# Side-chain requirements of a minibinder against a GPW/gp25 family protein

The surface that the binder covers on this bacterial GPW/gp25 family protein combines helical segments, a loop with accessible backbone groups, and a largely hydrophobic strand that runs into the C-terminal tail. The binder, an 82-residue helical miniprotein, meets this surface mainly with its second and third helices. All structures and binding outcomes described here come from computational prediction, and none has been measured.

Target sequence: MTFTGRGWAFPPKLDDRDRVEMAEDDADIRQAMRIIIGTALGERVMHPDFGCRIHELIFDPCNDATAATAERYVREALLRWEPRIRLEKIIATPEHDHGSLVIEIVYEIKGQNDRRNLVFPFYLIPEQT

Starting binder sequence: DREQRRRIRRIRRRFLREFERVRREVRRRARDLERAFEIFELQKRQHVGFFERGIERGYSPEQLERYADHAIDFVLDILGLR

Predicted complex (target, then binder):
């Protein structure tokens, strides 16, 4: 809804600008989260502690124990490397048919009272039967 | 066996060609080329490394091909090119 009848000084663009900036921040944060989780420790030579330990699980069985470990590793990585968010919960669910863990990360961006989620599939190379 | 090793070599060759395709997408579409190439090269090295470790551990051609396909999709996702 426009307020064109109220004169030029009224800033409806400011409201749109705030929403656009919020979306860009979320997109940047979501990409940063994916990069953090998607990078194995030691792969960045100048920053060997950057990343996530979840890649240590790549050859593990696709089961609840592996999922629980993945939740812990993802939490540790995001707490360390993504300070712009507040984590609410992380749920990893084995998807046996695909040999993957479906990881749901529930979070809020600090300064915003708006719950968000990111779903991150982590593909394993499970043991041969 | 020789047939499985041949299949694995074909899968590996295709996997590496797919990374070259992703590199072209980065060049064409990324807004911050320097950062995007840094992430791409890191991800390629990481995933090729896991693929090679899978070969060493005796995984089947089918398992390795499935992983390779997922790795390519994953890298496109992480770079925002999907």
């Amino acid at each position: 809804m426009t307020f064109t009848g109220r004169g030029w000084a009224f800033p409806p663009k400011l409201d749109d600008r705030d929403r656009v900036e919020m979306a860009e921040d979320d997109a940047d944060i979501r990409q940063a989260m994916r990069i953090i989780i998607g990078t194995a420790l030691g792969e960045r030579v100048m920053h060997p502690d950057f990343g996530c330990r979840i890649h240590e699980l790549i050859f593990d069985p696709c089961n609840d124990a592996t999922a629980a470990t993945a939740e812990r590793y993802v939490r540790e990585a995001l707490l360390r490397w993504e300070p712009r968010i507040r984590l609410e919960k992380i749920i990893a669910t084995p998807e046996h048919d695909h040999g993957s863990l479906v990881i749901e990360i529930v979070y809020e961006i600090k300064g915003q009272n708006d719950r968000r989620n990111l779903v991150f599939p982590f593909y394993l190379i499970p043991e041969q039967t | 066996d020789r047939e499985q090793r041949r299949r694995i070599r074909r899968i590996r060759r295709r996997f590496l060609r797919e990374f070259e395709r992703v590199r072209r997408e980065v060049r064409r579409r990324a807004r911050d080329l320097e950062r995007a190439f840094e992430i791409f090269e890191l991800q390629k090295r990481q995933h090729v490394g896991f693929f090679e470790r899978g070969i060493e551990r005796g995984y089947s051609p089918e398992q390795l091909e499935r992983y390779a396909d997922h790795a390519i999709d994953f890298v496109l996702d992480i770079l925002g090119l999907r």

Each trial edits the incumbent, the best design so far, and is judged against it.

Trial 1. Tyr59Phe/Tyr67Phe removes two hydroxyl groups from the binder. Tyr59, in the loop between helices 2 and 3, contacts target Phe59 and Ile125 to Glu127, with a hydrogen bond to the Ile125 backbone; Tyr67, in helix 3, rests against target Ile58 and Ile125. The pair is predicted to weaken binding greatly. The variant cannot be placed reliably on the target, and neither edit can be blamed individually.

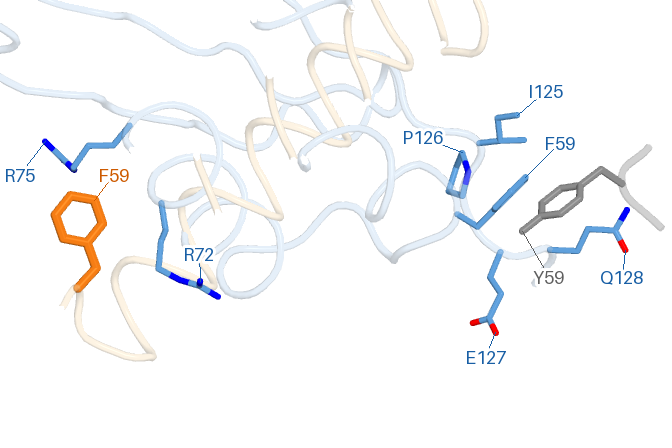
Tyr59Phe, overlaid on the earlier pose, with the old side chain in gray, the new in orange and target residues including Phe59 and Ile125 in blue. Dashes in these pictures mark polar contacts in a single prediction; some don't hold up in repeat predictions, and the text doesn't count them.

Trial 2. Gln46Ile replaces a helix 2 residue that hydrogen-bonds to the backbone of target Gly38 and Ala40 and also touches Thr39 and Glu43. The edit is computed to be highly unfavorable. No dependable binding arrangement remains, probably because isoleucine cannot supply the amide's hydrogen bonds.

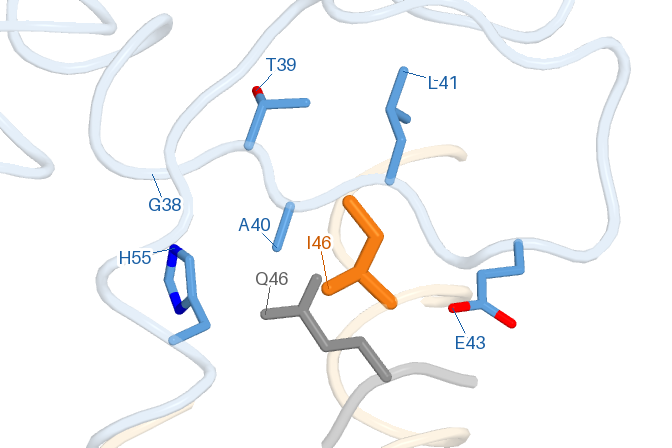
Gln46Ile beside target Gly38, Thr39, Ala40 and Glu43.

Trial 3. Leu42Phe/Gln43Ala alters neighbors in helix 2: Leu42 lies against target Thr39, Glu43 and Arg44, while Gln43 hydrogen-bonds to the Gly38 backbone. The modelled interaction gets weaker. The binder adopts a different pose, with Phe42 meeting target Thr39, His47 and Phe50, and Ala43 lacking a consistent partner. Added bulk, the lost hydrogen bond or both could be responsible.

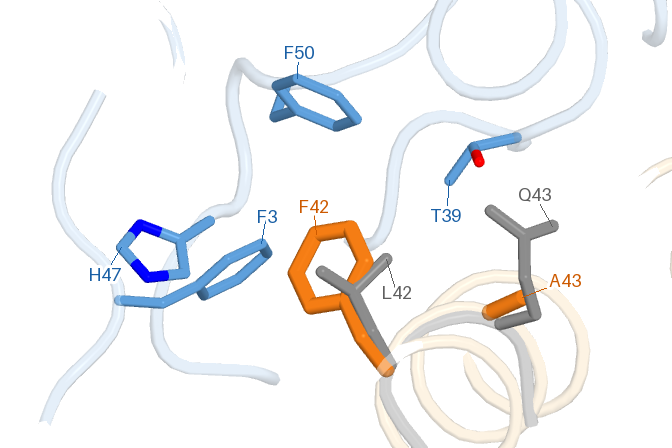
Leu42Phe/Gln43Ala near target Thr39, His47 and Phe50, with the old binder overlaid on the new pose.

Trial 4. Asp77Phe puts an aromatic ring in helix 3, where the aspartate only grazes target Arg34. This is predicted to strengthen binding, and the variant becomes the incumbent. Phe77 lies against target Arg34, Leu118 and Phe120, and its backbone hydrogen-bonds to Arg34; binder Phe74 also gains contact with target Phe122. The ring probably covers a nonpolar patch that aspartate leaves unused.

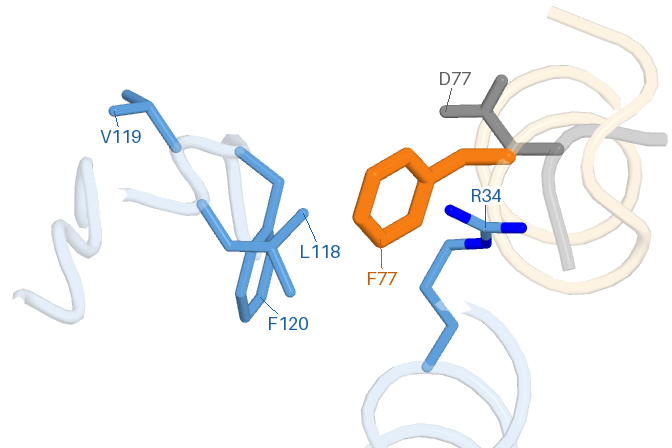
Asp77Phe among target Arg34, Leu118 and Phe120.

Trial 5. Ile39Asn/Ile78Tyr changes two aliphatic residues. Ile39, in helix 2, touches target Ile35; Ile78, in helix 3, touches target Arg34 and Gly38 and hydrogen-bonds through its backbone to Gln31. The combination is expected to hurt severely. Its placement is uncertain, so new contacts cannot be assigned, but lost hydrophobic contact at 39 and crowding at 78 are both plausible causes.

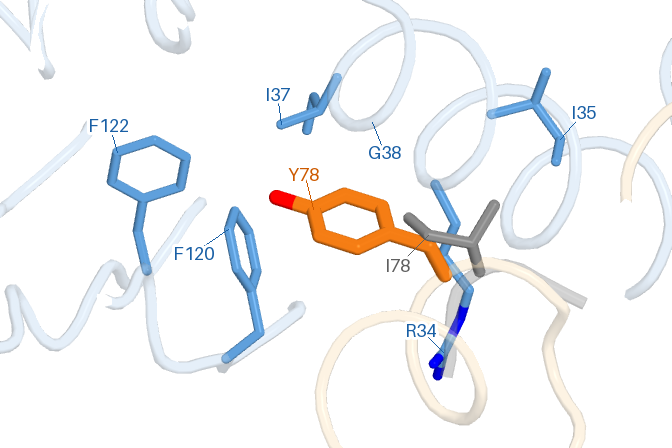
Ile78Tyr near target Arg34, Ile35, Gly38 and Phe120.

Trial 6. Arg45Glu/Leu79Lys reverses one charge and adds another. Arg45, in helix 2, forms a salt bridge with target Glu43 and a hydrogen bond to its backbone, whereas Leu79, in helix 3, just reaches target Gln31. The edits are predicted to be very damaging. No well-defined complex emerges. Repulsion between binder Glu45 and target Glu43 is a likely factor, although the lysine may also disturb the binder's own packing.

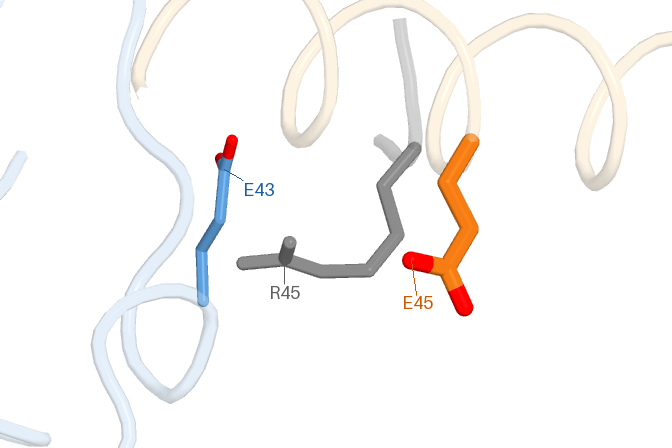
Arg45Glu opposite target Glu43.

Trial 7. Ile39Ser/Arg45Val shortens the helix 2 side chains that meet target Ile35 and Glu43, respectively. The modelled interaction gets much weaker, and the binder has no reliable position. Valine cannot form a salt bridge and serine offers little nonpolar surface, so either loss could matter.

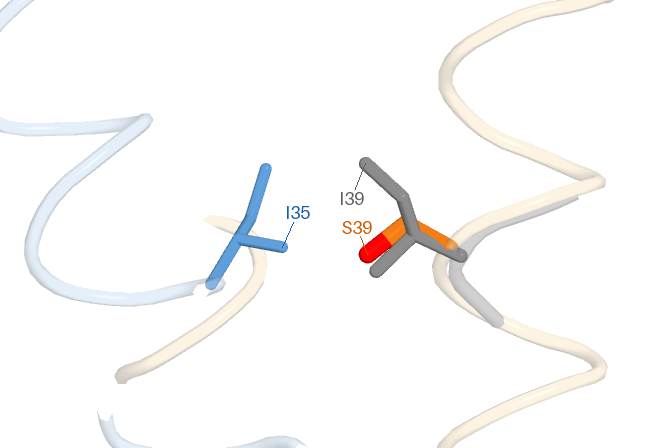
Ile39Ser beside target Ile35, with the variant overlaid on the earlier pose.

Trial 8. Glu18Asp trims a helix 1 residue that has no persistent contact with the target. The edit is predicted to be tolerated, without displacing the incumbent. Aspartate likewise finds no partner, consistent with a conservative change away from the interface.

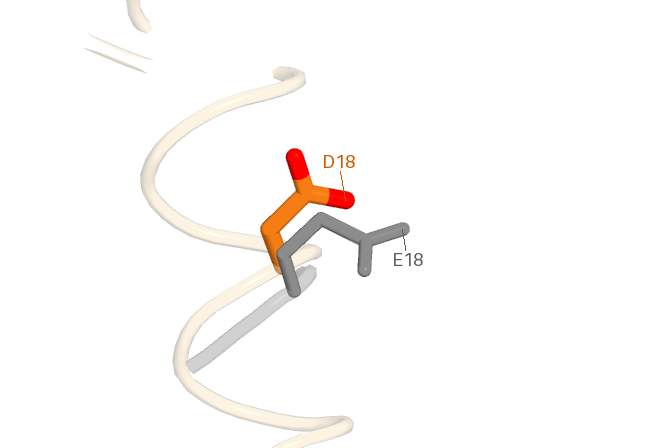
Glu18Asp, with no target residue near enough to be drawn.

Trial 9. Tyr67Trp/Ile78Val enlarges one helix 3 residue and shrinks another. Tyr67 contacts target Ile58 and Ile125, and the Ile78 side chain contacts target Arg34 and Gly38. The pair is computed to be favorable and joins Phe77 in the incumbent. Trp67 now lies against target Tyr123 and Ile125, while Val78 meets target Ile35 and keeps the backbone hydrogen bond to Gln31. Each may fit its nonpolar site better, but their contributions are not separated.

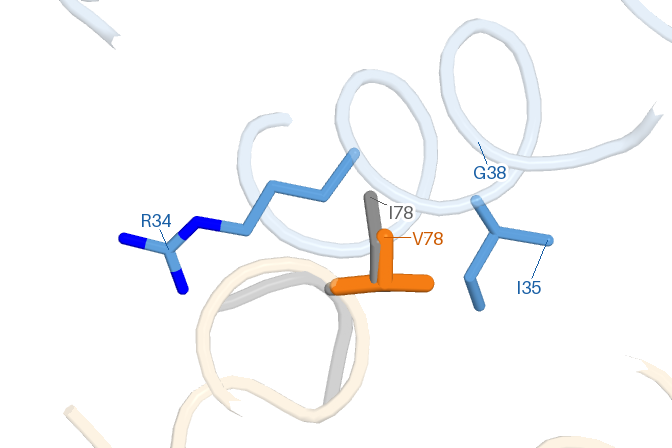
Ile78Val beside target Arg34, Ile35 and Gly38.

Trial 10. His70Arg replaces a helix 3 residue resting on target Tyr123. Predicted binding is about the same, and the incumbent stands. Arginine touches the same tyrosine, suggesting that this contact does not specifically require histidine.

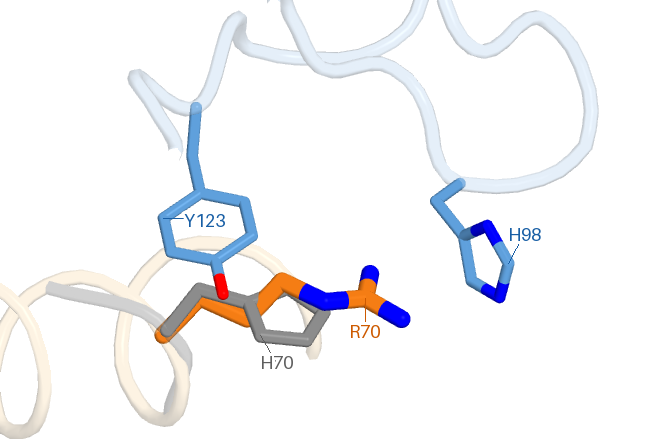
His70Arg near target His98 and Tyr123.

Trial 11. Tyr59Met/Val78Asn changes the loop tyrosine, which contacts target Phe59, Ile125 and Glu127, and the valine next to target Ile35. The result is computed to be strongly unfavorable. Met59 retains only target Ile125, and Asn78 touches target Arg34 in place of Ile35 and Gln31. Binder Phe74 loses target His55 and Phe122, though binder Arg57 gains a salt bridge to target Glu127. A polar residue at 78 may unsettle helix 3, but methionine could contribute too.

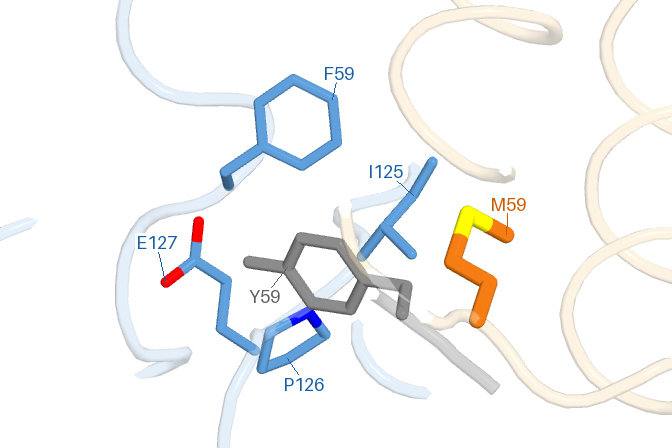
Tyr59Met near target Phe59, Ile125, Pro126 and Glu127.

Trial 12. Arg35Phe alters a helix 2 residue in marginal contact with target Ile35. It is expected neither to help nor to hurt, and is not kept. Phe35 reaches target Trp8 and Ile35. Elsewhere, gains include a salt bridge from binder Arg66 to target Glu127, while binder Gln63 loses its hydrogen bond to target Pro126. The contacts do not explain the lack of benefit.

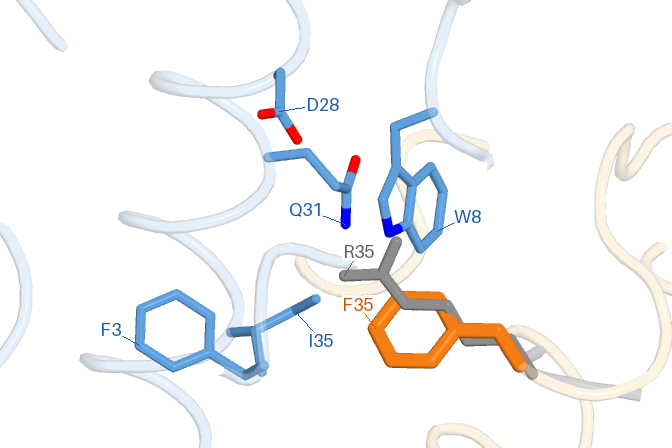
Arg35Phe near target Trp8, Gln31 and Ile35.

Trial 13. Phe50His/Phe77Asp makes two aromatic positions polar. Phe50, in helix 2, contacts target His55 and Ile58, and Phe77 covers target Arg34, Leu118 and Phe120. The edits are predicted to weaken binding. His50 keeps both partners, and binder Gln46 gains a hydrogen bond to target His55, but Asp77 makes only a backbone hydrogen bond to target Gln31. Uncovering the nonpolar patch is the likelier cause, in keeping with trial 4.

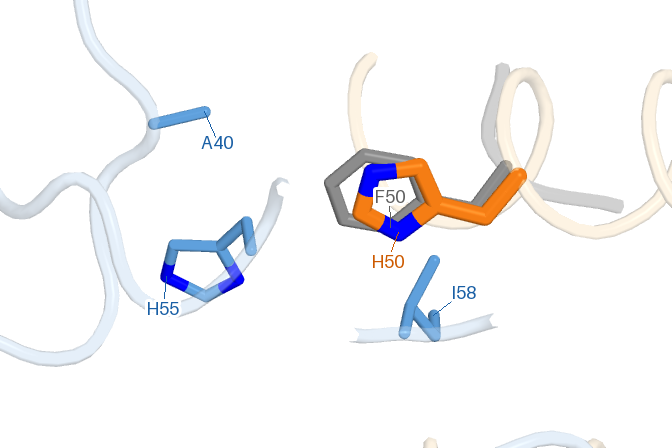
Phe50His beside target Ala40, His55 and Ile58.

Trial 14. Arg82Val changes the binder's C-terminal residue, which has no lasting target contact. The modelled interaction is essentially unchanged, and the incumbent remains. Although some contacts rearrange elsewhere, valine also stays unengaged, which probably accounts for the neutral result.

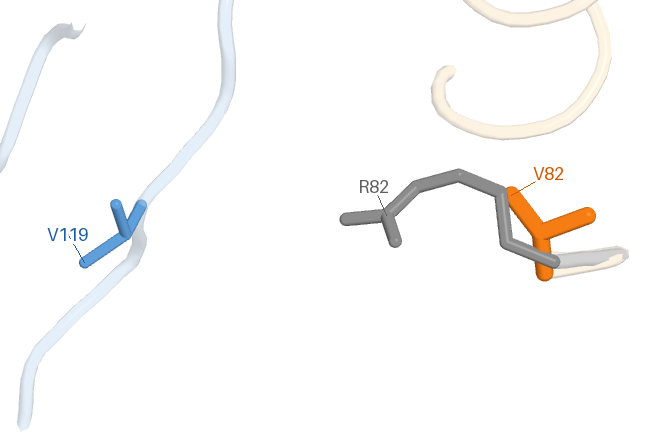
Arg82Val with target Val119.

Trial 15. Phe77Arg substitutes a flexible, positive side chain for the ring against target Arg34, Leu118 and Phe120. This edit is predicted to be severely damaging. The pose shifts, and Arg77 only brushes target Pro121 and Tyr123. As with aspartate, a charged group seems ill suited to this patch, and repulsion from target Arg34 may add to the cost.

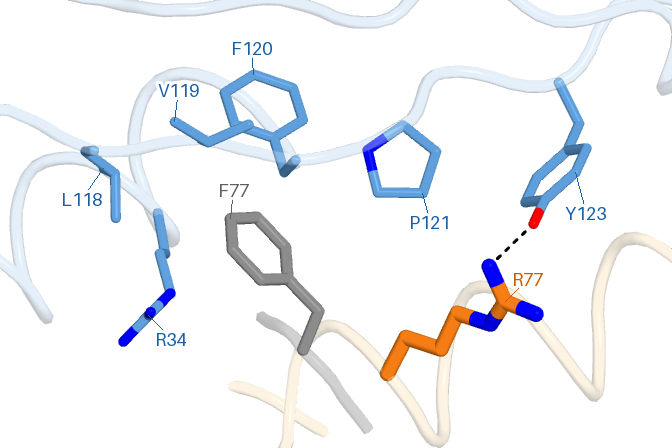
Phe77Arg with target Arg34, Leu118, Phe120, Pro121 and Tyr123.

Trial 16. Tyr59Ala/Arg82His removes the ring that meets target Phe59, Ile125 and Glu127 and alters the unengaged C-terminus. The pair is predicted to be tolerated, though it is not adopted. Ala59 and His82 make only slight contact with target Ile125 and Arg34, respectively, and binder Trp67 gains a hydrogen bond to the target Tyr123 backbone. The tyrosine thus appears dispensable here, which points toward Asn78 as the main liability in trial 11.

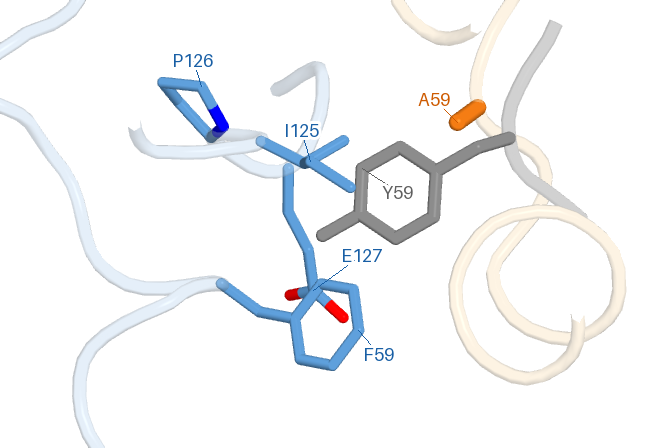
Tyr59Ala near target Phe59, Ile125 and Glu127.

Trial 17. Gln63Asn shortens a helix 3 amide that hydrogen-bonds to the backbone of target Pro126. The change is computed to be neutral, leaving the incumbent in place. Asparagine preserves the bond and also rests against the proline, so either length seems adequate.

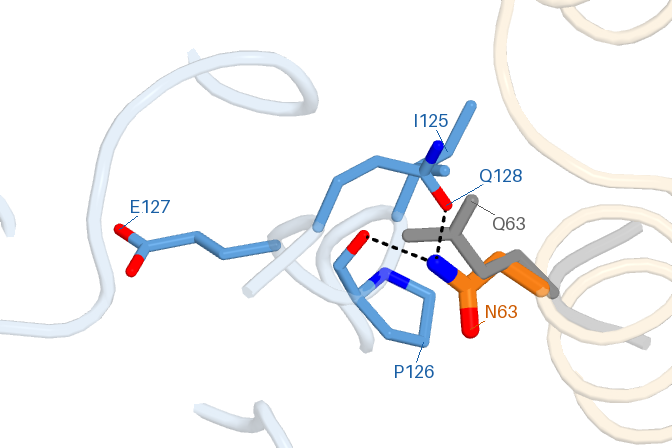
Gln63Asn alongside target Ile125 to Gln128.

Trial 18. Tyr59Phe, now alone, removes the hydroxyl from the residue that hydrogen-bonds to the target Ile125 backbone. Predicted binding stays about level, and the edit is not retained. The bond disappears, but the ring contacts target Phe59, Ile125 and Pro126. This casts suspicion on Tyr67Phe, or on the combination, in trial 1, although the incumbent has changed since then.

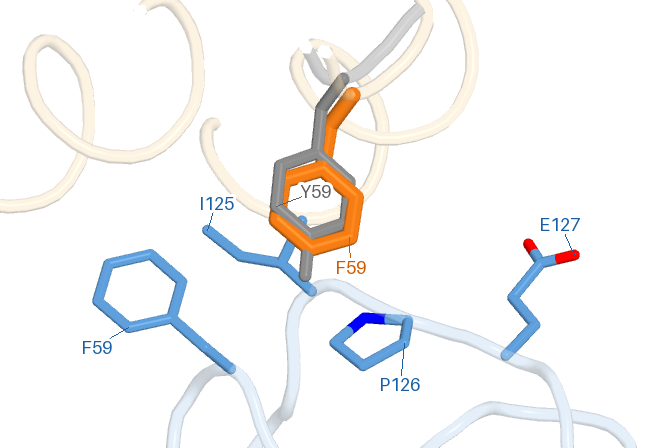
Tyr59Phe beside target Phe59, Ile125 and Pro126.

The best design overall is the incumbent from trial 9, which carries Tyr67Trp/Asp77Phe/Ile78Val. It is predicted to bind far better than the starting design, and its interface is modelled with confidence.

Final binder sequence: DREQRRRIRRIRRRFLREFERVRREVRRRARDLERAFEIFELQKRQHVGFFERGIERGYSPEQLERWADHAIDFVLFVLGLR

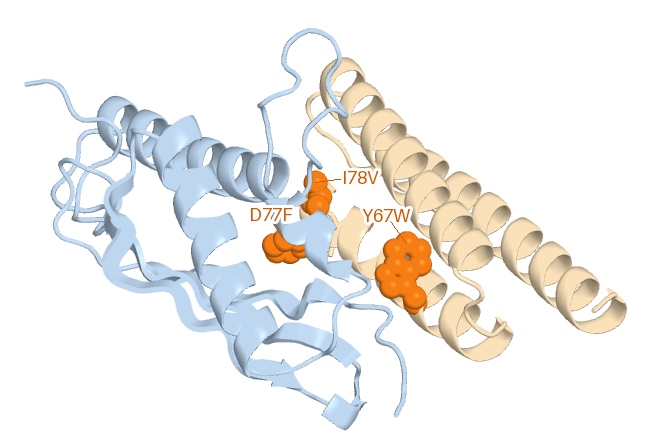
The final complex, with the target in pale blue, the binder in pale orange and the side chains changed by Tyr67Trp/Asp77Phe/Ile78Val as orange spheres.

The predictions favor a binder that combines hydrophobic coverage from helix 3 with specific polar contacts from helix 2. Single edits give the clearest support to phenylalanine at binder position 77, over target Arg34, Leu118 and Phe120, and to glutamine at 46, bonded to the backbone of target Gly38 and Ala40. Tryptophan at 67, against target Tyr123 and Ile125, and a small aliphatic valine at 78, against target Ile35, are favored as a pair. Combined edits suggest, less firmly, keeping the binder's aliphatic Ile39 and Leu42, its hydrogen-bonding Gln43, and its positive Arg45 opposite target Glu43. Binder Phe50 and Phe74 supply further aromatic contacts, though neither is tested alone.

The predictions disfavor charge at 77 and loss of the amide at 46. With the uncertainty of paired edits, they also argue against polar residues at 39, an acid at 45, and tyrosine or asparagine at 78. Binder positions 18, 35, 63, 70 and 82 accept the substitutions tried, and position 59 accepts alanine or phenylalanine in the final background, so contact with the target does not by itself show that a side chain is needed.